The target is a DUF4844 domain-containing protein from Flavobacterium.

Target sequence: MSKKEDLIIKLLELKSGCKFERNESLFYSGISDNALKMHLNKLLNNSIDDFIFKIKNGADKIEFQKLIEKGVNQFNSFNLDTEERERICLYYEEIMDIIKLESSDGILNKWMYGFDF

Starting nanobody, numbered sequentially along the chain: QVQLVESGGGLVQAGDSLTLSCAASGRTGSIRLMGWFRQHPGKEREFVASISWSSGNTYYADSVKGRFTISRDDVKNMVYLQMNSLKPEDTAVYYCAAALRFYDLRNPEEYDYWGQGTQVTVSS

Here is the predicted structure of the unmutated complex.
């Protein structure tokens, strides 16, 4: 199995998983509004698809970092609280770990701590 | 709320091997990343290696790739740095570090907890 295929398989597993559900080990309550949960899940899955596309086409670190920025900015219009913003960052951290991206170039830190967009 | 204690440093000759250990205690359940940094005399701390707590993925500075191996023992709450083919330029104080977040694993400012350091000296 090629290195690219292994990364894509792991990203597809993340895409297919139940996301934004209660998780005691992360101290995460989950989203009770099913319409919101489904919407945020769709946005995250679209972002995962962008990463898969870039892996197939041989993207570099800067291109992946731009995908992180594009990805988190999808959530700006939902007026999410700190708990939801932290959960979203953990999903992008998992993506970074899967693709072995060592730094978000400050993007996750800035988005998490109150850069309104 | 997390304490890190390094051990295993010492004086060795160029070409030798050495294993550093880091014992983590306290509220370790929130750790996302553990790693090793080193500080040469008069210099800032520099990244050496790290391991993701959830995936087990490992990351290395270019200067140590192929020579150093980071690993963990979940049962003992230990992180290890196996250092092979040591060179005089590896001489430094080695610090264990832990991060609650995975934003920039090479940046020491992103690590929340630090050990006190262990000296490694490699003679030519």
């Amino acid at each position: 199995m090629s290195k690219k295929e292994d990364l894509i398989i792991k990203l597809l597993e993340l895409k297919s998983g139940c996301k934004f559900e209660r998780n005691e080990s992360l101290f995460y309550s989950g989203i009770s509004d099913n319409a919101l949960k489904m919407h945020l899940n769709k946005l995250l899955n679209n972002s995962i698809d962008d990463f898969i596309f870039k892996i197939k086409n041989g993207a570099d670190k800067i291109e992946f970092q731009k995908l992180i920025e594009k990805g988190v900015n999808q959530f700006n219009s939902f007026n999410l609280d700190t708990e939801e913003r932290e959960r979203i960052c953990l999903y992008y951290e998992e993506i970074m770990d899967i693709i072995k991206l060592e730094s978000s170039d400050g993007i996750l830190n800035k988005w998490m701590y109150g850069f309104d967009f | 709320q997390v304490q890190l204690v390094e051990s295993g440093g010492g004086l060795v000759q160029a070409g030798d091997s050495l294993t550093l250990s880091c014992a983590a205690s306290g509220r370790t359940g929130s750790i996302r990343l553990m790693g090793w940094f080193r500080q040469h005399p008069g210099k800032e701390r520099e990244f050496v290696a790290s391991i993701s707590w959830s995936s087990g993925n490992t990351y290395y500075a270019d200067s140590v790739k192929g020579r150093f191996t980071i690993s963990r023992d979940d049962v003992k709450n230990m992180v290890y740095l196996q250092m092979n083919s040591l060179k005089p330029e590896d001489t430094a104080v080695y610090y264990c570090a832990a991060a609650l977040r995975f934003y920039d694993l090479r940046n020491p400012e992103e690590y929340d907890y630090w050990g006190q350091g262990t000296q490694v000296t490699v003679s030519s």

All structures and outcomes here are computed predictions, and none has been tested in the lab.

## Design 1: Y103K

Y103 sits in the binder's CDR3 loop, where it rests against the target's E93, L108 and N109 and forms a backbone-to-backbone hydrogen bond with target S104. Under Y103K, predicted affinity goes down sharply.

The variant has no reliable bound structure, so its contacts are unknown. A flexible, positive lysine may be a poor match for this spot, even with the acidic E93 nearby. The starting nanobody remains the parent sequence, the best so far and the one each new design is built on.

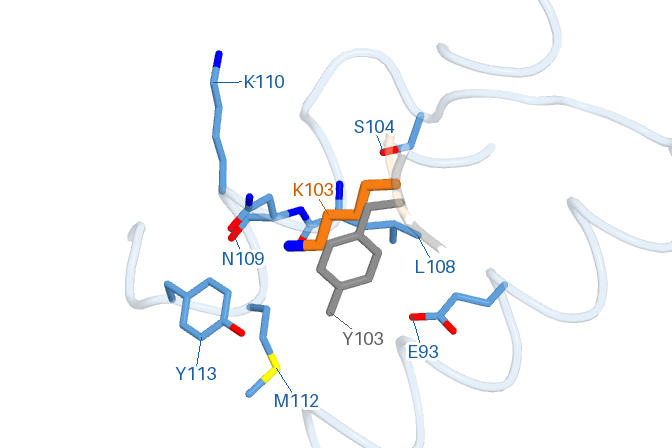
Y103K laid onto the parent's pose, with the old side chain in gray, the new one in orange and target residues including E93, S104, L108 and N109 in blue. Dashes in these pictures mark polar contacts in a single prediction; the description keeps to bonds found in a majority of the models.

## Design 2: Y103P

Proline now replaces the same tyrosine, whose backbone pairs with target S104. The Y103P variant is predicted to engage the target far less strongly than the parent sequence does.

No convincing placement on the target emerges. Proline restricts the backbone and has no amide hydrogen to donate, so it may both distort CDR3 and disrupt that pairing.

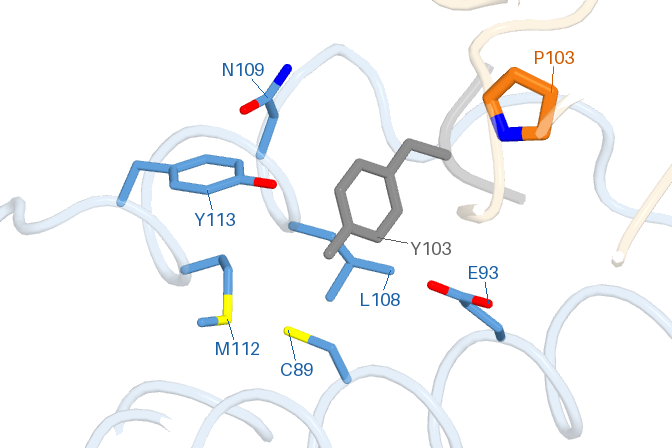
Y103P laid onto the parent's pose, near target C89, E93, L108 and N109.

## Design 3: M34Y

M34, in the binder's CDR1, makes no consistent contact with the target. With M34Y in place, the target is predicted to be engaged better than by the parent sequence.

The tyrosine makes no consistent contact either, so the interface does not explain the gain. Its larger, stiffer side chain might support the binding loops from within the nanobody. M34Y joins the parent sequence.

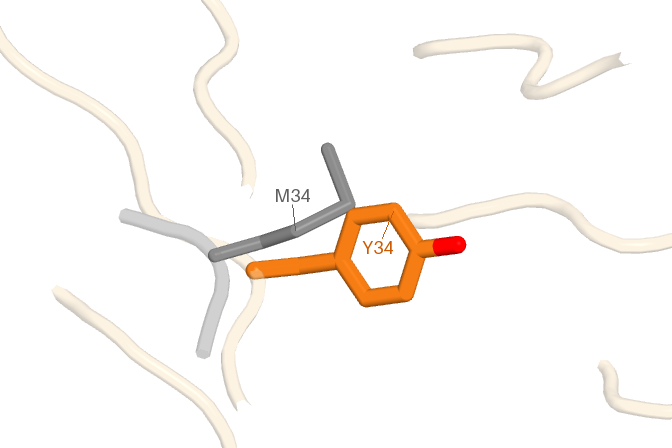
M34Y, with no target residue close enough to be drawn.

## Design 4: F102I

The binder's F102, in CDR3, lies against target E93 and D97 and hydrogen bonds to E93 through its backbone. Introduced into the binder, F102I gives a lower predicted affinity.

Isoleucine keeps the backbone bond but loses the packing, while binder R101 picks up a contact with target L90. In this version of the loop, the broad ring probably covers the target helix better than a shorter, branched side chain can. The parent sequence keeps F102.

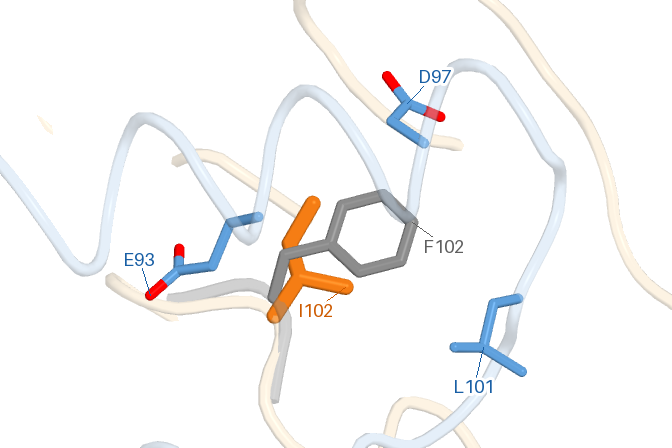
F102I beside target E93, D97 and L101.

## Design 5: R106H

Further along CDR3, R106 leans on target E102 and forms a salt bridge with it. With R106H, affinity is expected to stay about where it is.

Histidine still lies against E102, and a hydrogen bond takes the place of the salt bridge. That suggests a polar partner is enough for this glutamate, even without a full positive charge. With no gain, the change is not kept.

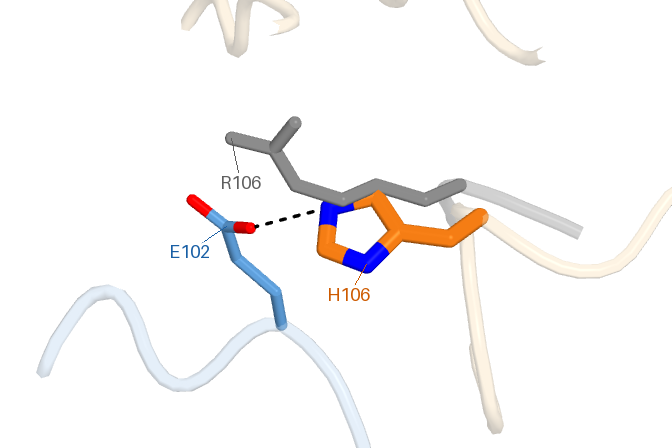
R106H next to target E102.

## Design 6: F102V

This design puts valine in place of binder F102, the ring lying over target E93 and D97. Under F102V, modelled affinity goes down.

Valine only grazes E93, and the neighbouring binder residue Y103 loses its own packing against that glutamate. As with isoleucine, a small, branched side chain seems unable to fill the space beside Y103. The change is dropped.

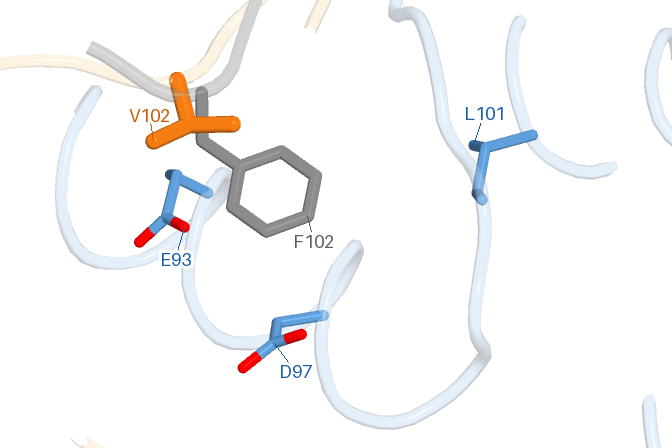
F102V with target E93, D97 and L101.

## Design 7: L105Y

L105, in the binder's CDR3, sits against target E102, and their backbones share a hydrogen bond. The L105Y variant is predicted to engage the target much more weakly than the parent sequence does.

Its bound position is too uncertain to read contacts from. One possibility is that the longer, rigid tyrosine cannot fit where leucine does without pulling the paired backbones apart. Leucine stays.

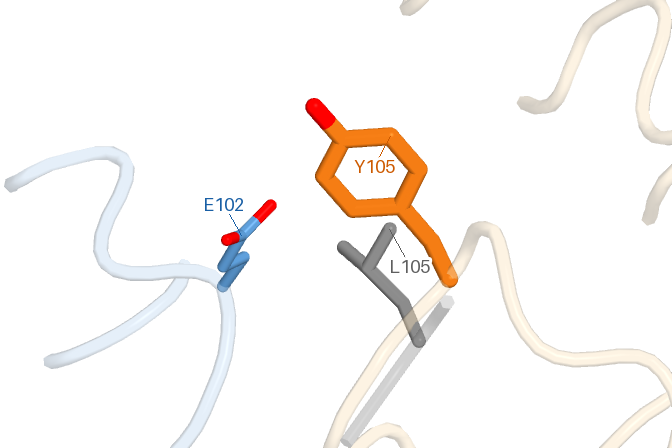
L105Y alongside target E102.

## Design 8: R32E

The binder's R32, in CDR1, only brushes target L90, E93 and E94. With R32E in place, predicted engagement is far worse than with the parent sequence.

No dependable complex emerges, and the change is discarded. Reversing the charge puts a carboxylate near the target's glutamates, which plausibly turns attraction into repulsion. Charges act over a distance, so even a lightly touching residue can matter.

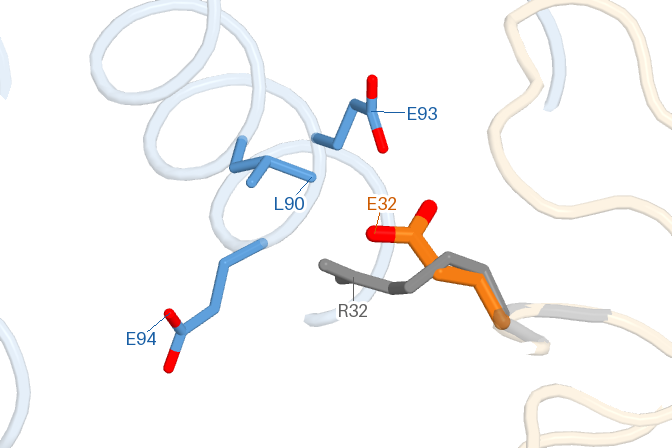
R32E laid onto the parent's pose, facing target L90, E93 and E94.

## Design 9: E110S

E110, late in the binder's CDR3, makes only glancing contact with target N109. Predicted binding after E110S is reduced.

The shorter serine has no lasting contact with the target. Losing so faint a touch hardly explains the result, and the glutamate may instead help this version of CDR3 hold its shape. The parent sequence is unchanged.

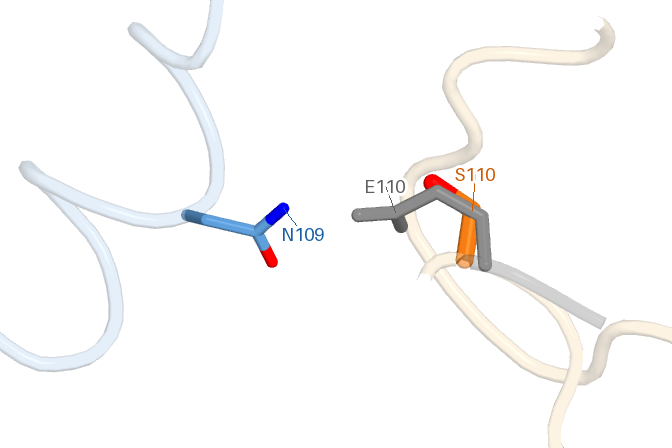
E110S near target N109.

## Design 10: L33V

L33 lies between R32 and Y34 in the binder's CDR1 and has no regular contact with the target. Introducing L33V severely compromises predicted affinity.

Valine has no regular contact either, so the interface offers no direct explanation. It is shorter than leucine and branches closer to the backbone, which could upset the internal packing that positions the loops. Leucine is retained.

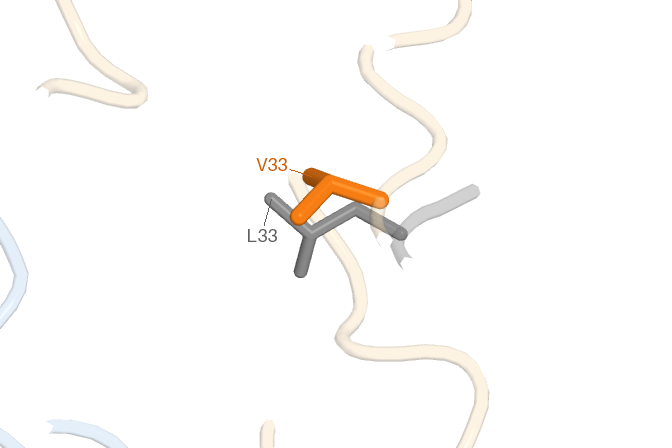
L33V, with no target residue near enough to appear.

## Design 11: S54K and Y59I

Both changes fall in the binder's CDR2. S54 just reaches target D97, while Y59 hydrogen bonds to D97 and rests on target K100 and E102. With S54K and Y59I together, affinity is expected to decrease steeply.

The variant cannot be placed on the target with confidence. Isoleucine lacks the tyrosine's hydroxyl and flat ring, and lysine may crowd the area around D97. Neither change is tested alone, so the loss cannot be assigned to either, and both are dropped.

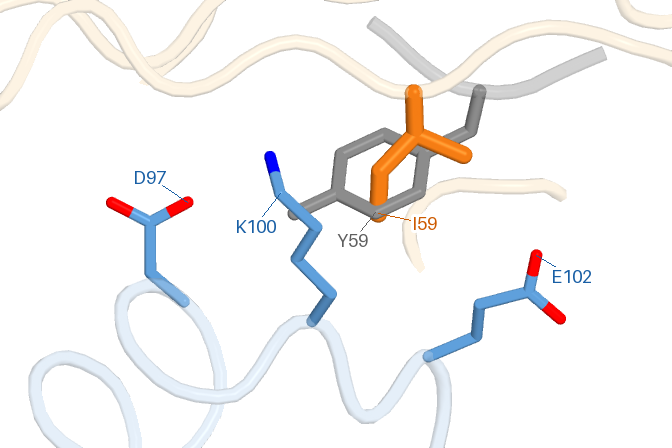
Y59I with target D97, K100 and E102.

## Design 12: Y103R

In the current parent sequence, Y103 lies against target C89, E93, L108 and N109 and pairs with the backbone of target S104. Under Y103R, computed affinity falls a long way.

There is no trustworthy bound structure to inspect. Since arginine fares like lysine, this site probably has trouble accommodating a long, positive side chain. The change is not kept.

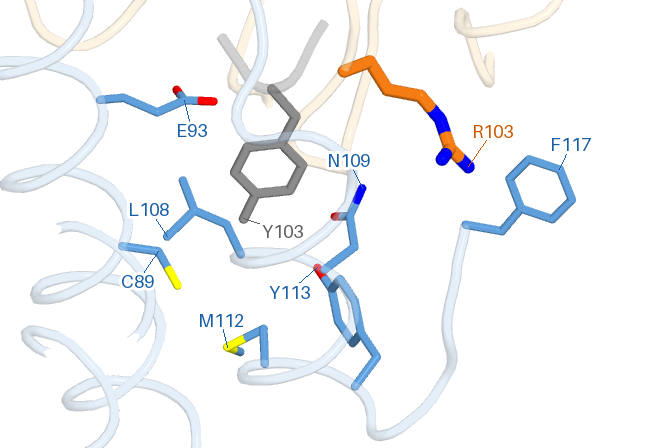
Y103R among target residues including C89, E93, L108 and N109.

## Design 13: S55G

S55 is one of the binder's CDR2 residues that hydrogen bond to target D97. The S55G variant is predicted to engage the target less strongly than the parent sequence does.

Glycine makes no stable contact. Binder R101 gains packing on target L90 and a salt bridge to target E93, but these apparently do not make up for the missing hydroxyl and a potentially floppier loop. Serine stays.

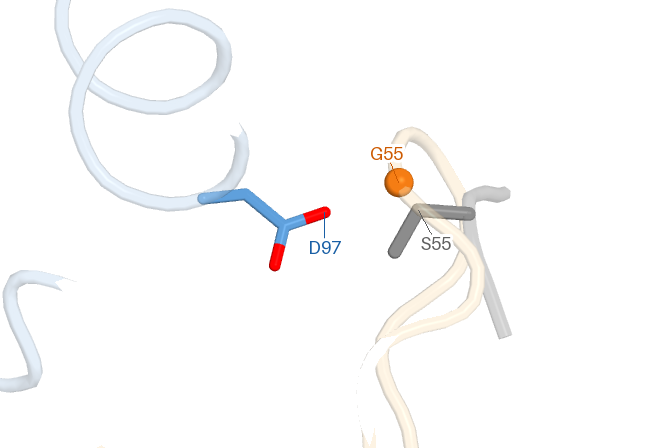
S55G beside target D97.

## Design 14: R32T

Neutral threonine now replaces binder R32, which skims target L90, E93 and E94. With R32T in place, the target is predicted to be engaged far less well than by the parent sequence.

The bound arrangement is again uncertain. Threonine adds no negative charge, so repulsion alone cannot account for both results at this position. The arginine's positive charge or its reach seems to be useful in itself, and it stays.

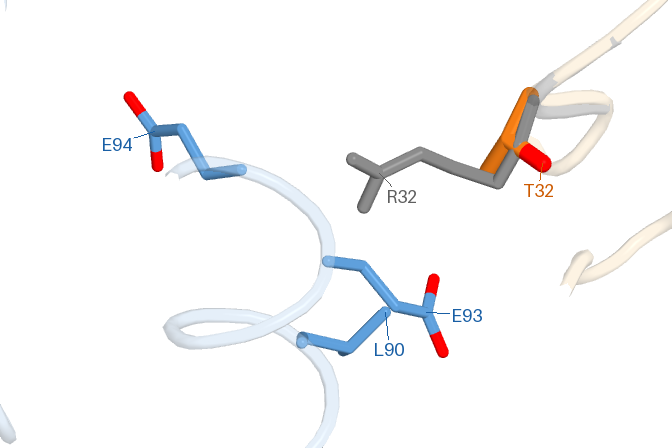
R32T laid onto the parent's pose, near target L90, E93 and E94.

## Design 15: F102I and Y103D

This design replaces adjacent aromatic residues in the binder's CDR3. F102 covers target E93 and D97, while Y103 contacts target C89, E93, S104, L108 and N109. Predicted binding after F102I and Y103D is improved.

I102 keeps the backbone bond to E93. D103 keeps the backbone pairing with target S104, adds hydrogen bonds to S104 and N109 and to the backbones of target G106 and N109, and nestles against those last two residues. Binder R101 trades a salt bridge with target E86 for one with E93 and settles against C89.

F102I alone lowers predicted affinity in the same parent sequence, so the gain points to Y103D, at least alongside I102. A short carboxylate seems well suited to accepting hydrogen bonds where the target's loop meets a helix. Both changes join the parent sequence.

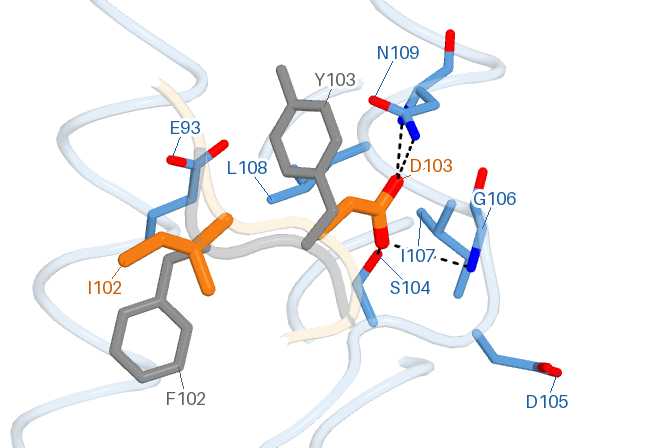
F102I and Y103D with target residues including E93, S104, G106 and N109.

## Design 16: D104Y

The next CDR3 residue, binder D104, rests against target S103. Introduced into the binder, D104Y gives a weaker predicted affinity.

Tyrosine spreads over target S103, D105 and G106, hydrogen bonds to the G106 backbone and pairs its own backbone with that of target E102. Binder S54 and I102 also gain contacts. However, binder Y59 comes away from target K100, and binder R101 from target E86 and C89. The bulky ring may shift the binder at a cost that outweighs the new contacts, and the change is dropped.

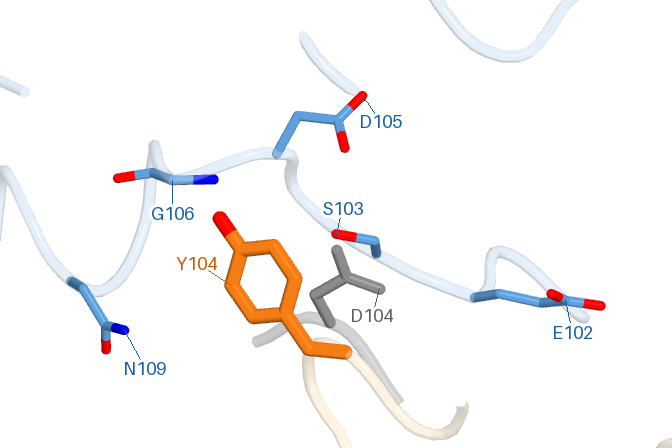
D104Y with target E102, S103, D105, G106 and N109.

## Design 17: E110S

E110S returns in a parent sequence that now carries I102 and D103, and in which binder E110 hydrogen bonds to target N109. With E110S, affinity is expected to increase.

Serine again makes no lasting contact. Binder I102 gains packing on target D97, while binder D103 loses its backbone pairing with target S104 and moves against target E93 despite their like charges. Binder R101 loses its packing on target E86 and C89.

These mixed shifts do not clearly explain the gain. Removing a negative charge may help now that D103 has added one to a loop facing an acidic surface, which would fit the opposite result in design 9. The change is kept.

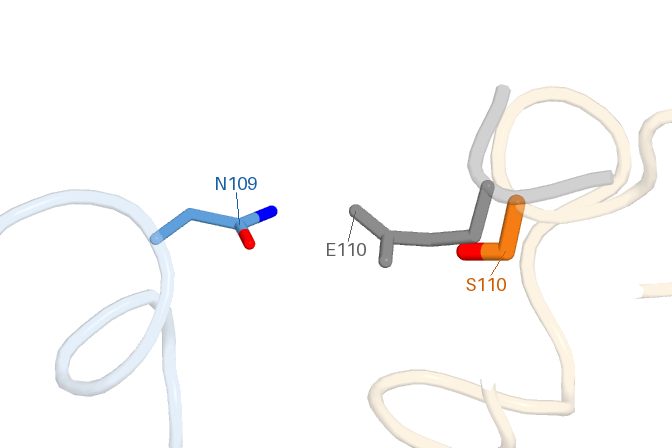
E110S and target N109.

## The resulting nanobody

The best design is design 17, which carries M34Y, F102I, Y103D and E110S and is predicted to bind far better than the starting nanobody.

Final sequence: QVQLVESGGGLVQAGDSLTLSCAASGRTGSIRLYGWFRQHPGKEREFVASISWSSGNTYYADSVKGRFTISRDDVKNMVYLQMNSLKPEDTAVYYCAAALRIDDLRNPESYDYWGQGTQVTVSS

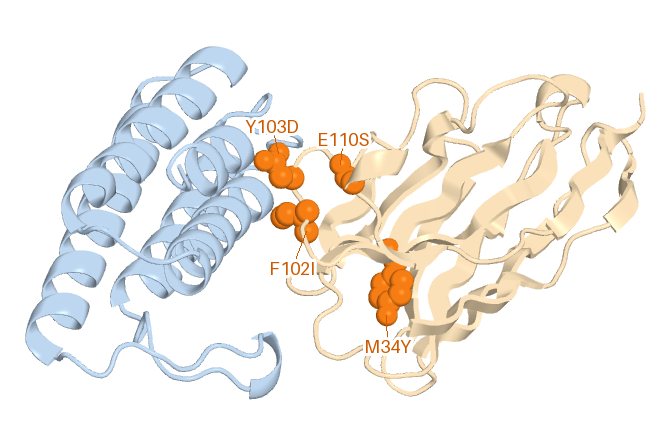
The whole final complex, with the target in pale blue, the binder in pale orange and the side chains that differ from the start as orange spheres.

## What this target wants from a binder

The predictions favor a cluster of hydrogen bond donors around target D97, supplied in the confidently modelled final complex by the binder's S52, S55, N57 and Y59. The ring of Y59 also lies on target K100 and E102.

In CDR3, they favor a short, acidic D103 that hydrogen bonds to target S104, together with a hydrophobic I102 against target D97 and a positive R101 bridging to target E93. The backbones of binder D104 and L105 pair with that of target E102, whose side chain accepts either arginine or histidine at binder position 106. In CDR1, they favor R32, L33 and Y34, despite little or no direct contact.

The binder changes to avoid, by these predictions, are lysine, arginine or proline at 103, tyrosine at 104 or 105, glycine at 55, valine at 33, glutamate or threonine at 32, and S54K combined with Y59I. Other preferences depend on context: phenylalanine at 102 and glutamate at 110 are favored while Y103 is present, and isoleucine and serine appear in improved designs only alongside D103.